# Reading the interface between a minibinder and a SnoaL-like protein

The starting design is an 89-residue minibinder that rests a helix and neighbouring strands against its target, a bacterial SnoaL-like domain-containing protein.

Target sequence: MDYSAITHPVSRAAIEAWQKGDAKAWNALFAPNAQFFDDGNPRDLHRFSSEAIGHERFTSIDRVEDNGLSIYGHFHSDTWGDFRTYFKFHVNREGKIERLEIGQG

Starting binder sequence: NIIIIKVKLGEDMEIVIFKSKYGTLYLFSRKRIEDGKEIVDNLLIIFDKNGKILLEKEFVEETEAVAFSIAKRVFLNYAEKLEEEEKNQ

A model of the two together, with the target as the first chain:
């Protein structure tokens, strides 16, 4: 999969880590108290990451917005099946992800 | 059209039903305490219009709101796929 459309280096690294199932690389990109929202509902980032990494992935990157920070595509979950999903990253001044928003989209 | 029905069963159990022309999703949720935190045990089942089980999964979430959000997302995706399949017949 070509990630060149994801123009922000942090969000690109995050998606690359996600797609490879690399939990260590993924977790290293986040600030210590990063917030996580699923369809606007607060959710536990570490539990989600531990359960989903290696088991859920984008099957296409259909659209990238917000200077490379918002990624939309088709998505597969080994548990839930296939659906359209977004990952929206918010990166702080230190270059760490301070908020992740996911949902249908 | 999608119909959503919620039924509370006592203080710690809930059934949510997502119903459409093409199928039905049941979400059975039970709240419990684990390590001083409230969590929610869930069973999700999807039937097509003929009563065939399309998906059956158990899962744990931190809140009923998150479990509901997952179920809604999954149901809308299944309803869309089943509608597309019917159009292609």
């Amino acid at each position: 999969m070509d990630y060149s459309a994801i123009t922000h280096p942090v969000s690109r690294a995050a998606i690359e880590a996600w797609q490879k199932g690399d939990a260590k690389a993924w977790n290293a990109l986040f600030a210590p108290n990063a917030q996580f929202f699923d369809d606007g509902n607060p959710r536990d980032l570490h539990r989600f990451s531990s359960e989903a990494i290696g088991h859920e992935r984008f099957t296409s990157i259909d659209r990238v917005e917000d200077n490379g920070l918002s990624i939309y595509g088709h998505f597969h979950s080994d548990t839930w099946g296939d659906f359209r999903t977004y990952f929206k990253f918010h990166v702080n001044r230190e270059g760490k992800i301070e908020r992740l928003e996911i949902g249908q989209g | 059209n999608i119909i959503i029905i919620k039924v509370k069963l006592g203080e710690d159990m809930e059934i949510v039903i997502f119903k459409s022309k093409y199928g039905t999703l049941y979400l059975f949720s039970r709240k419990r305490i684990e390590d001083g935190k409230e969590i929610v045990d869930n069973l999700l089942i999807i039937f097509d219009k003929n009563g065939k089980i399309l998906l059956e999964k158990e899962f744990v979430e931190e809140t009923e709101a998150v479990a509901f959000s997952i179920a809604k997302r999954v149901f809308l995706n299944y309803a869309e796929k089943l509608e597309e399949e019917e159009k292609n017949q």

The binder's Leu44, Lys57, Phe59, Ile70 and Val74 gather around Trp80, on a target loop. Salt bridges link binder Glu61 to target Arg43, binder Glu62 to target Arg47, binder Arg73 to target Asp38 and Asp39, and binder Glu80 to target Arg84.

Every structure and binding effect described here is computed, not measured. Each trial mutates the best binder so far, called the working design, and is compared with it.

## The helix face and the loop before it

Trial 1 changes Glu62 to Ala and Asn77 to Ile. Glu62 touches target Arg43, Asp44 and Arg47, while Asn77 hydrogen-bonds to the backbone of target Asp82 and meets Phe83. The prediction is that the pair weakens binding. Ala62 has no lasting contact, and Ile77 keeps only target Phe83. Lost polar interactions are a likely cause, though either mutation could be responsible.

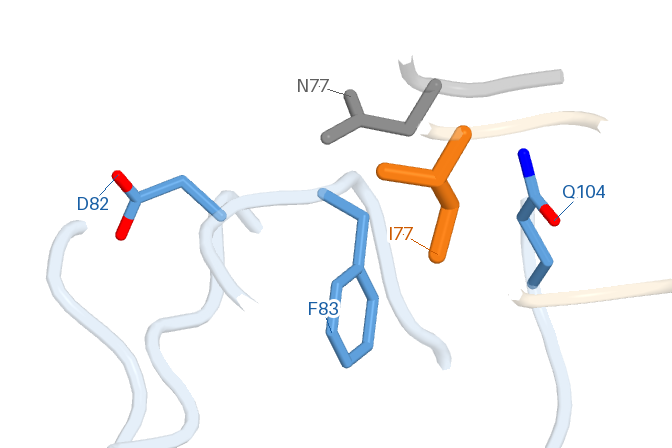
Asn77 to Ile beside target Asp82, Phe83 and Gln104, with the old side chain gray, the new one orange and target residues blue. Throughout, dashed lines are the polar contacts of just the one model drawn; a bond that most other predictions lack is treated as absent in the text.

Trial 2 changes Arg73 to Met and Asn77 to Leu. Arg73 pairs with target Asp38 and Asp39, and both old residues lean on target Phe83. Benchmarked against the working design, the variant ranks far lower for predicted binding. It cannot be placed reliably on the target, so its contacts are unknown. Plausibly, two nonpolar side chains cannot replace the salt bridges and hydrogen bond.

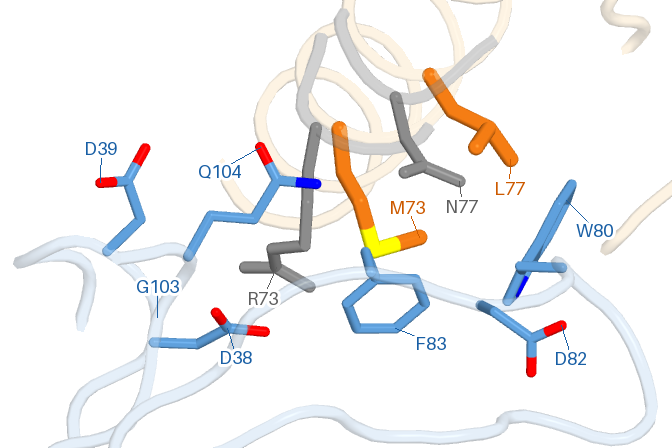
Arg73 to Met and Asn77 to Leu, with target Asp38, Asp39, Asp82 and Phe83.

Trial 3 changes Leu55 to Val and Ser69 to Arg. Leu55 grazes target Thr79 and Trp80, and Ser69 hydrogen-bonds to target Asp39. This binder greatly underperforms the working design in modelled binding, again with no dependable placement. Arginine may be too bulky at position 69, but its effect cannot be separated from the valine's.

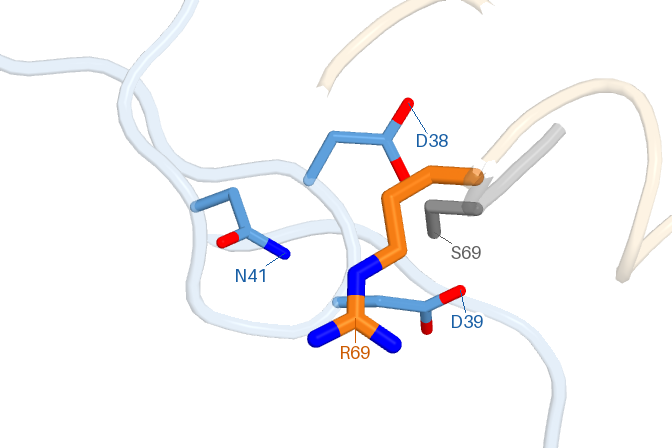
Ser69 to Arg near target Asp38, Asp39 and Asn41.

## The strands and their neighbours

Trial 4 changes Gly23 to Ala, at a third-strand position with no persistent target contact. The complex is predicted to hold together more tightly, and this variant becomes the working design. Ala23 also stays clear of the target, so contacts do not explain the gain. Alanine may steady the strand by restricting backbone flexibility.

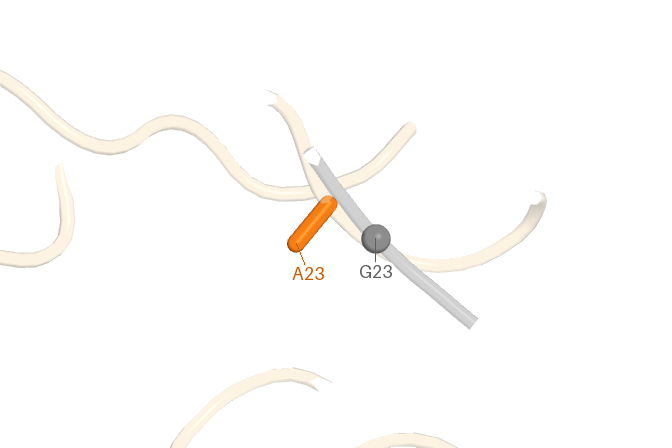
Gly23 to Ala, with no target residue near enough to draw.

Trial 5 changes Val60 to Ala and Val74 to Leu. Val60 brushes target Arg47, and Val74 rests against target Trp80. In the prediction, the variant looks like a much worse binder. Ala60's backbone hydrogen-bonds to target Arg47, and Leu74 reaches both target Trp80 and Phe83, so the new contacts offer no clear explanation. Perhaps the longer leucine fits less comfortably.

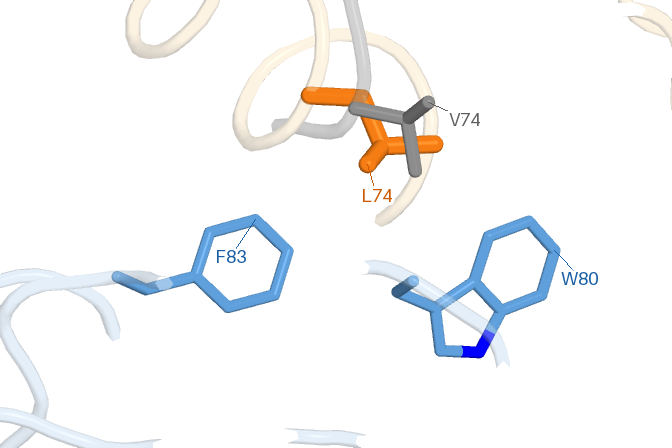
Val74 to Leu beside target Trp80 and Phe83.

Trial 6 changes Glu62 to Asp and Asn77 to Trp. Glu62 pairs with target Arg47 and lies against the like-charged target Asp44, while Asn77 bonds to the backbone of target Asp82. Set against the working design, the variant has superior computed binding, and both mutations are kept. Asp62 retains the salt bridge, adding contact with target Arg43 and a hydrogen bond to the backbone of target Asp44. Trp77 spreads over target Trp80, Gly81 and Asp82. Either set of contacts could account for the gain.

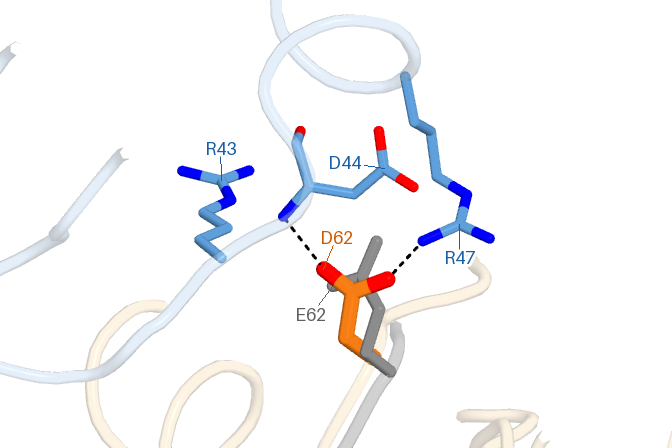
Glu62 to Asp among target Arg43, Asp44 and Arg47.

## The charged contacts

Trial 7 changes Glu61 to Tyr. The glutamate forms a salt bridge with target Arg43, although it sits near the acidic target Glu51. The mutation is expected to weaken binding greatly. Tyr61 still touches and hydrogen-bonds to target Arg43, while binder Asp62 loses contact with that arginine. A neutral hydrogen bond seems a poor substitute for the charge pair.

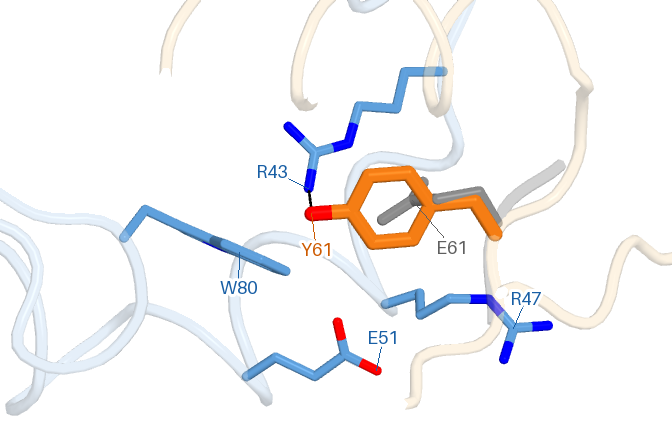
Glu61 to Tyr with target Arg43, Arg47, Glu51 and Trp80.

Trial 8 changes Leu44 to Arg and Asp62 back to Glu. Leu44 now only skims target Trp80, and Asp62 meets target Arg43, Asp44 and Arg47. Compared with the working design, the variant ranks far lower for predicted binding, and no trustworthy arrangement emerges. Since earlier designs dock with Glu62, the likelier problem is a charge among the nonpolar residues around target Trp80.

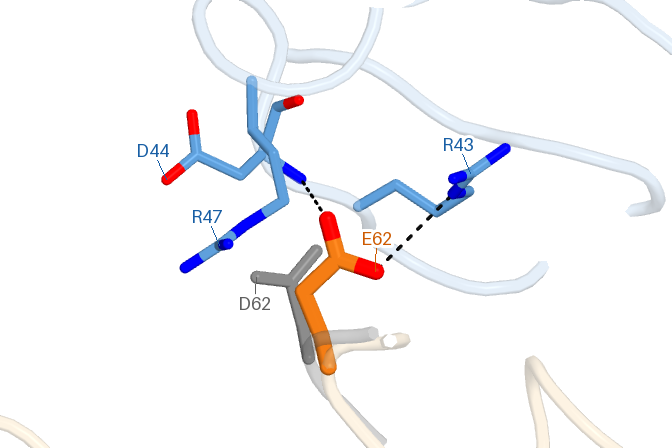
Asp62 to Glu beside target Arg43, Asp44 and Arg47.

Trial 9 changes Thr24 to Ser and Trp77 to Glu. Thr24 has no stable target contact, whereas Trp77 covers target Trp80, Gly81 and Asp82. This binder falls far short of the working design in modelled binding. Ser24 remains off the interface, and Glu77 lies against target Asp82 and Phe83. Repulsion between the two acids may contribute, as may serine's weaker preference for strands.

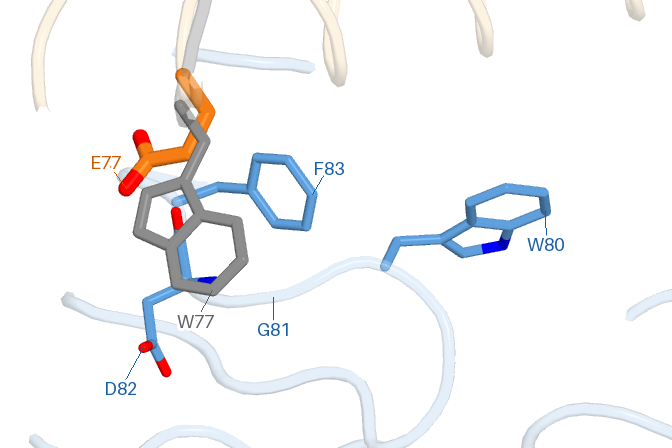
Trp77 to Glu against target Trp80, Gly81, Asp82 and Phe83.

Trial 10 changes Ile39 to Ala and Arg73 to Lys. Ile39 makes glancing contact with target Arg47, and Arg73 bridges target Asp38 and Asp39. The complex is predicted to be much less tight. Ala39 loses touch with the target, while Lys73 meets target Phe83 and Gln104 but forms neither salt bridge. Arginine's broad guanidinium group may matter beyond its charge, though the alanine could share the blame.

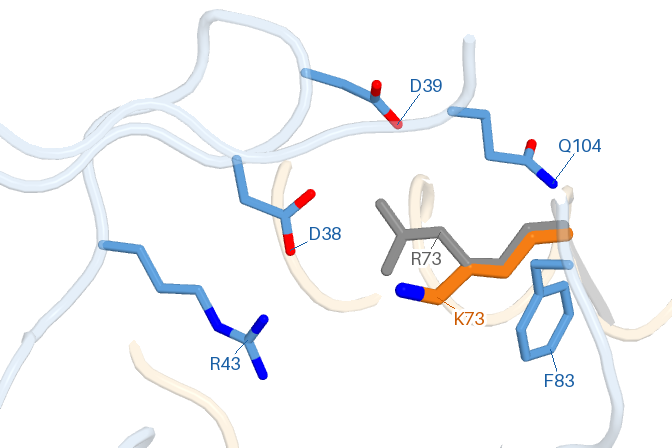
Arg73 to Lys with target Asp38, Asp39, Phe83 and Gln104.

## Around the target's Trp80

Trial 11 changes Phe59 to Tyr, at a strand position that presses against target Trp80. By computation, the variant looks like a worse binder than the working design. Tyr59 keeps the same partner, so contacts leave the loss unexplained. The added hydroxyl may be costly in these largely nonpolar surroundings.

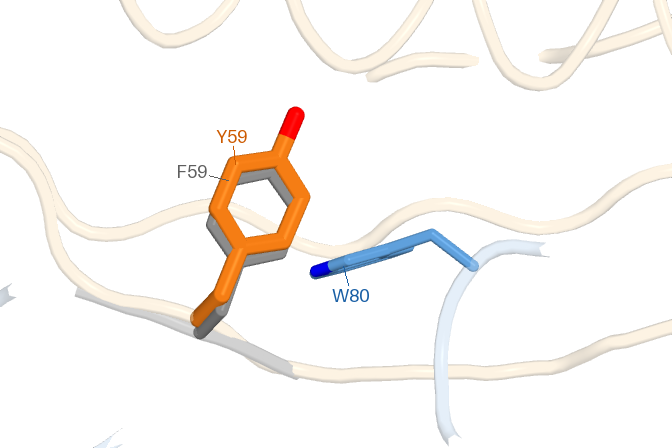
Phe59 to Tyr beside target Trp80.

Trial 12 changes Leu44 to His and Phe59 to Trp. Both old residues meet target Trp80, the leucine only lightly. Against the working design, predicted binding is far inferior. Both new rings contact target Trp80, but binder Leu55 no longer does. Extra bulk or polarity probably disturbs the fit of this cluster.

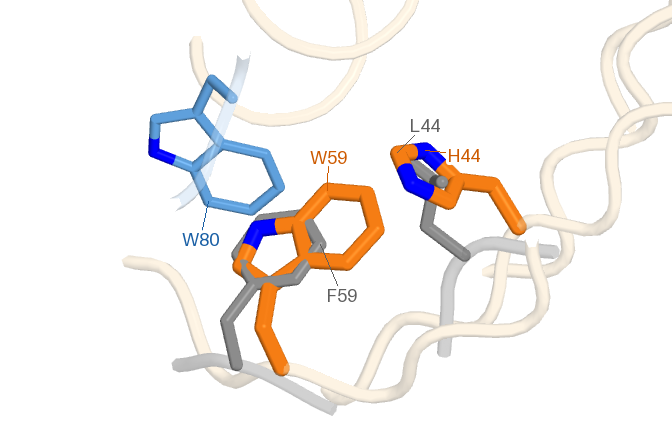
Phe59 to Trp and Leu44 to His around target Trp80.

Trial 13 changes Leu55 to Phe and Trp77 to Gly. Both old residues touch target Trp80, with Trp77 extending to target Gly81 and Asp82. The prediction is that the pair greatly strengthens binding, and both enter the working design. Phe55 sits against target Trp80, while Gly77 scarcely reaches the target. Binder Glu61 gains a salt bridge to target Arg47, and binder Ser69 and Lys72 settle against target Asp39 and Gln104, respectively. Binder Asp62 gives up its packing and hydrogen bond at target Arg43 and Asp44. Aromatic packing may help, or removing the large side chain may let the helix seat better.

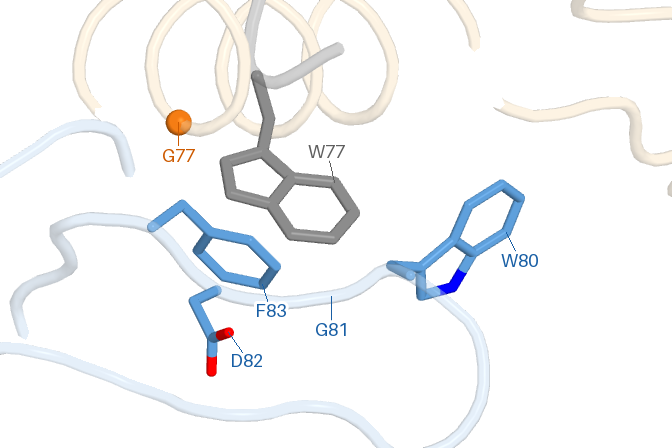
Trp77 to Gly with target Trp80, Gly81, Asp82 and Phe83.

## Along the helix and the adjoining strand

Trial 14 changes Arg73 to Glu. The arginine pairs with target Asp38 and Asp39 and lies along target Phe83, Gly103 and Gln104. Benchmarked against the working design, the variant ranks far lower for computed binding. Glu73 holds no lasting contact, the binder shifts, and the contacts just gained by its Glu61, Ser69 and Lys72 disappear. The target's two aspartates most likely repel the reversed charge.

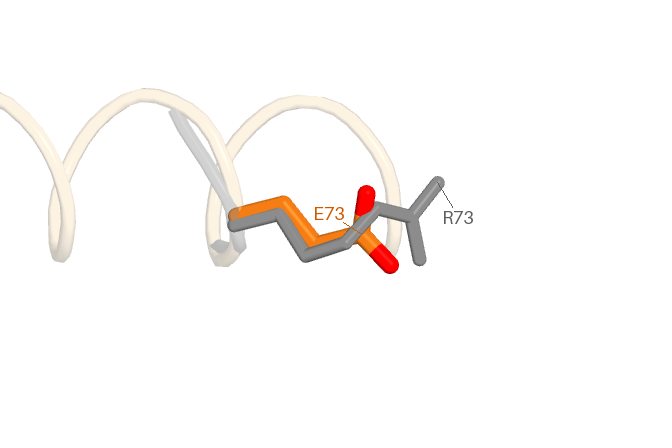
Arg73 to Glu, with the earlier binder overlaid on the variant and no target residue near enough to draw.

Trial 15 changes Ser69 to Tyr and Gly77 to Arg. Ser69 touches target Asp39 and hydrogen-bonds to target Asn41, while Gly77 grazes target Asp82 and Phe83. This binder greatly underperforms the working design in predicted binding. Arg77 gains a salt bridge to target Asp82, but Tyr69 loses the hydrogen bond, and binder Glu61, Ala65 and Lys72 all give up contacts. Bulk at either position may keep the helix from seating closely.

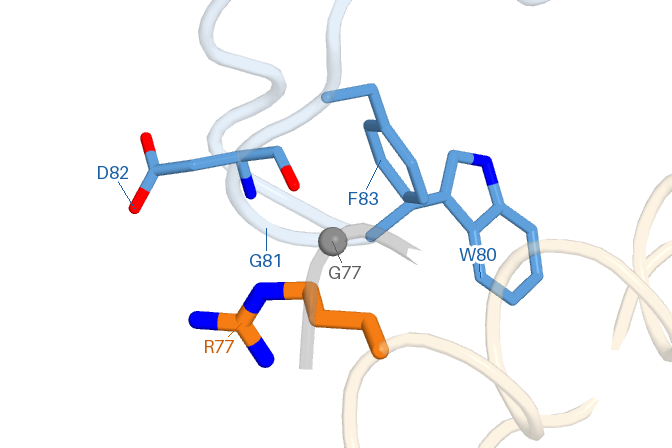
Gly77 to Arg near target Trp80, Gly81, Asp82 and Phe83.

Trial 16 changes Lys57 to Thr and Val60 to Trp. Lys57 lies across target Thr79 and Trp80, and Val60 just reaches target Arg47. The modelled complex is about as tight as before, so the working design stays unchanged. Thr57 keeps only target Trp80. Trp60 leans on target Arg47 and hydrogen-bonds to it through its own backbone, while binder Asp62 loses its salt bridge there. Gains and losses may cancel.

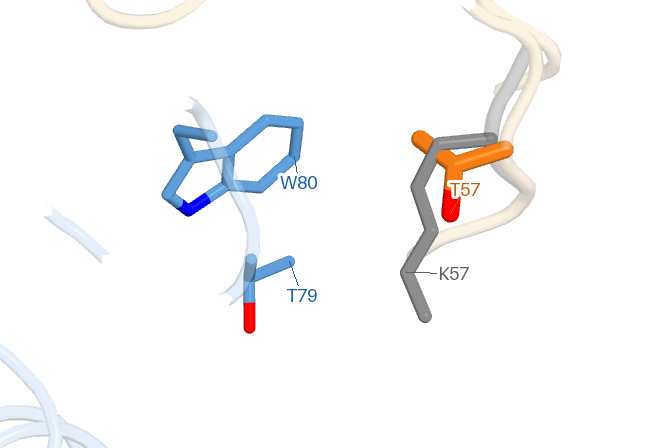
Lys57 to Thr beside target Thr79 and Trp80.

Trial 17 changes Phe55 to Lys and Asp62 to Glu. Phe55 contacts target Trp80, and Asp62 pairs with target Arg47. In the prediction, the variant looks neither clearly better nor worse, and it is not carried forward. Lys55 still meets target Trp80 and hydrogen-bonds to the backbone of target Thr79. Glu62 keeps the salt bridge and adds packing against target Arg43 and Asp44, while binder Lys57 and Lys72 lose contacts. Lysine's hydrocarbon stem may partly stand in for the ring.

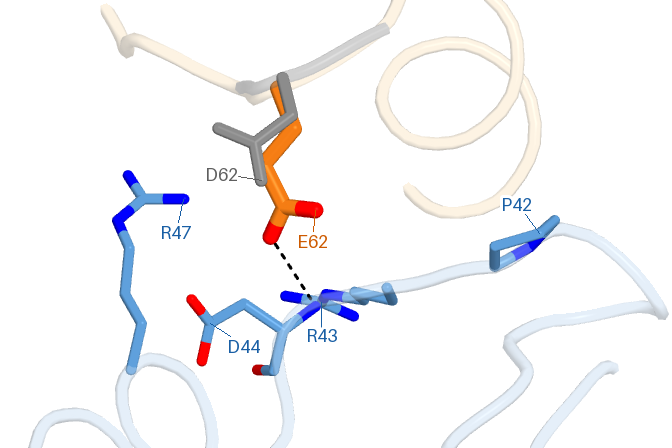
Asp62 to Glu with target Pro42, Arg43, Asp44 and Arg47.

Trial 18 changes Ser69 to Gln and Val74 to Arg. Ser69 engages target Asp39 and Asn41, and Val74 adjoins target Trp80. Set against the working design, the variant has far inferior computed binding. Gln69 loses the hydrogen bond to target Asn41, while Arg74 touches target Trp80 and Phe83 and pairs with target Glu56. That salt bridge may not repay crowding the helix face or partly burying a charge.

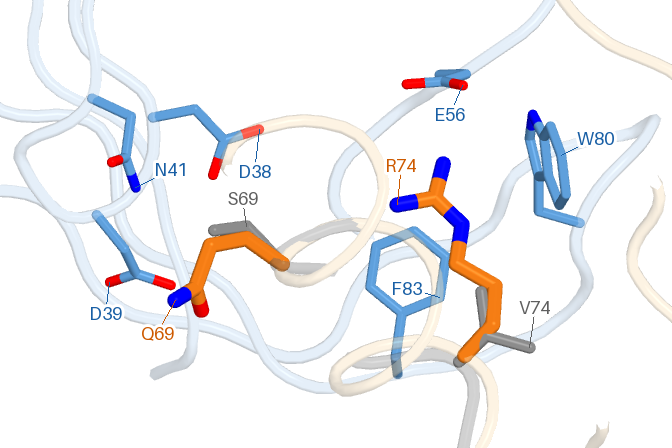
Val74 to Arg and Ser69 to Gln with target Asp39, Asn41, Glu56, Trp80 and Phe83.

## The interface as a whole

The best design comes from trial 13, and its predicted binding is far better than the start's, with a confidently modelled interface. Relative to the start, it carries Gly23 to Ala, Leu55 to Phe, Glu62 to Asp and Asn77 to Gly.

Final binder sequence: NIIIIKVKLGEDMEIVIFKSKYATLYLFSRKRIEDGKEIVDNLLIIFDKNGKILFEKEFVEDTEAVAFSIAKRVFLGYAEKLEEEEKNQ

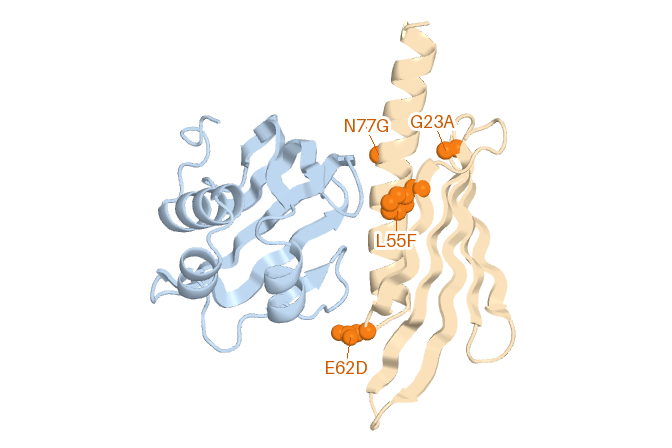
The whole final complex, with the target pale blue, the binder pale orange and side chains that differ from the start as orange spheres.

The predictions favor matched charges on the binder: arginine at 73 for target Asp38 and Asp39, and glutamate at 61 for target Arg43 and Arg47. Single mutations support both choices. Either acid appears workable at binder position 62, facing target Arg47.

Around target Trp80, they favor a snug, mostly nonpolar cluster of binder Phe59, Leu44, Val74 and the untested Ile70, with the clearest evidence for Phe59. Binder positions 55 and 57 seem more tolerant. Small residues suit the helix at 69 and 77, although that evidence comes from paired mutations and Trp77 also appears in a predicted improvement. Away from the interface, binder position 23 prefers alanine to glycine.

The predictions argue against replacing binder Arg73 or Glu61, enlarging Ser69, or adding bulk or polarity at binder positions 44, 59 and 74, even when the change offers a new contact.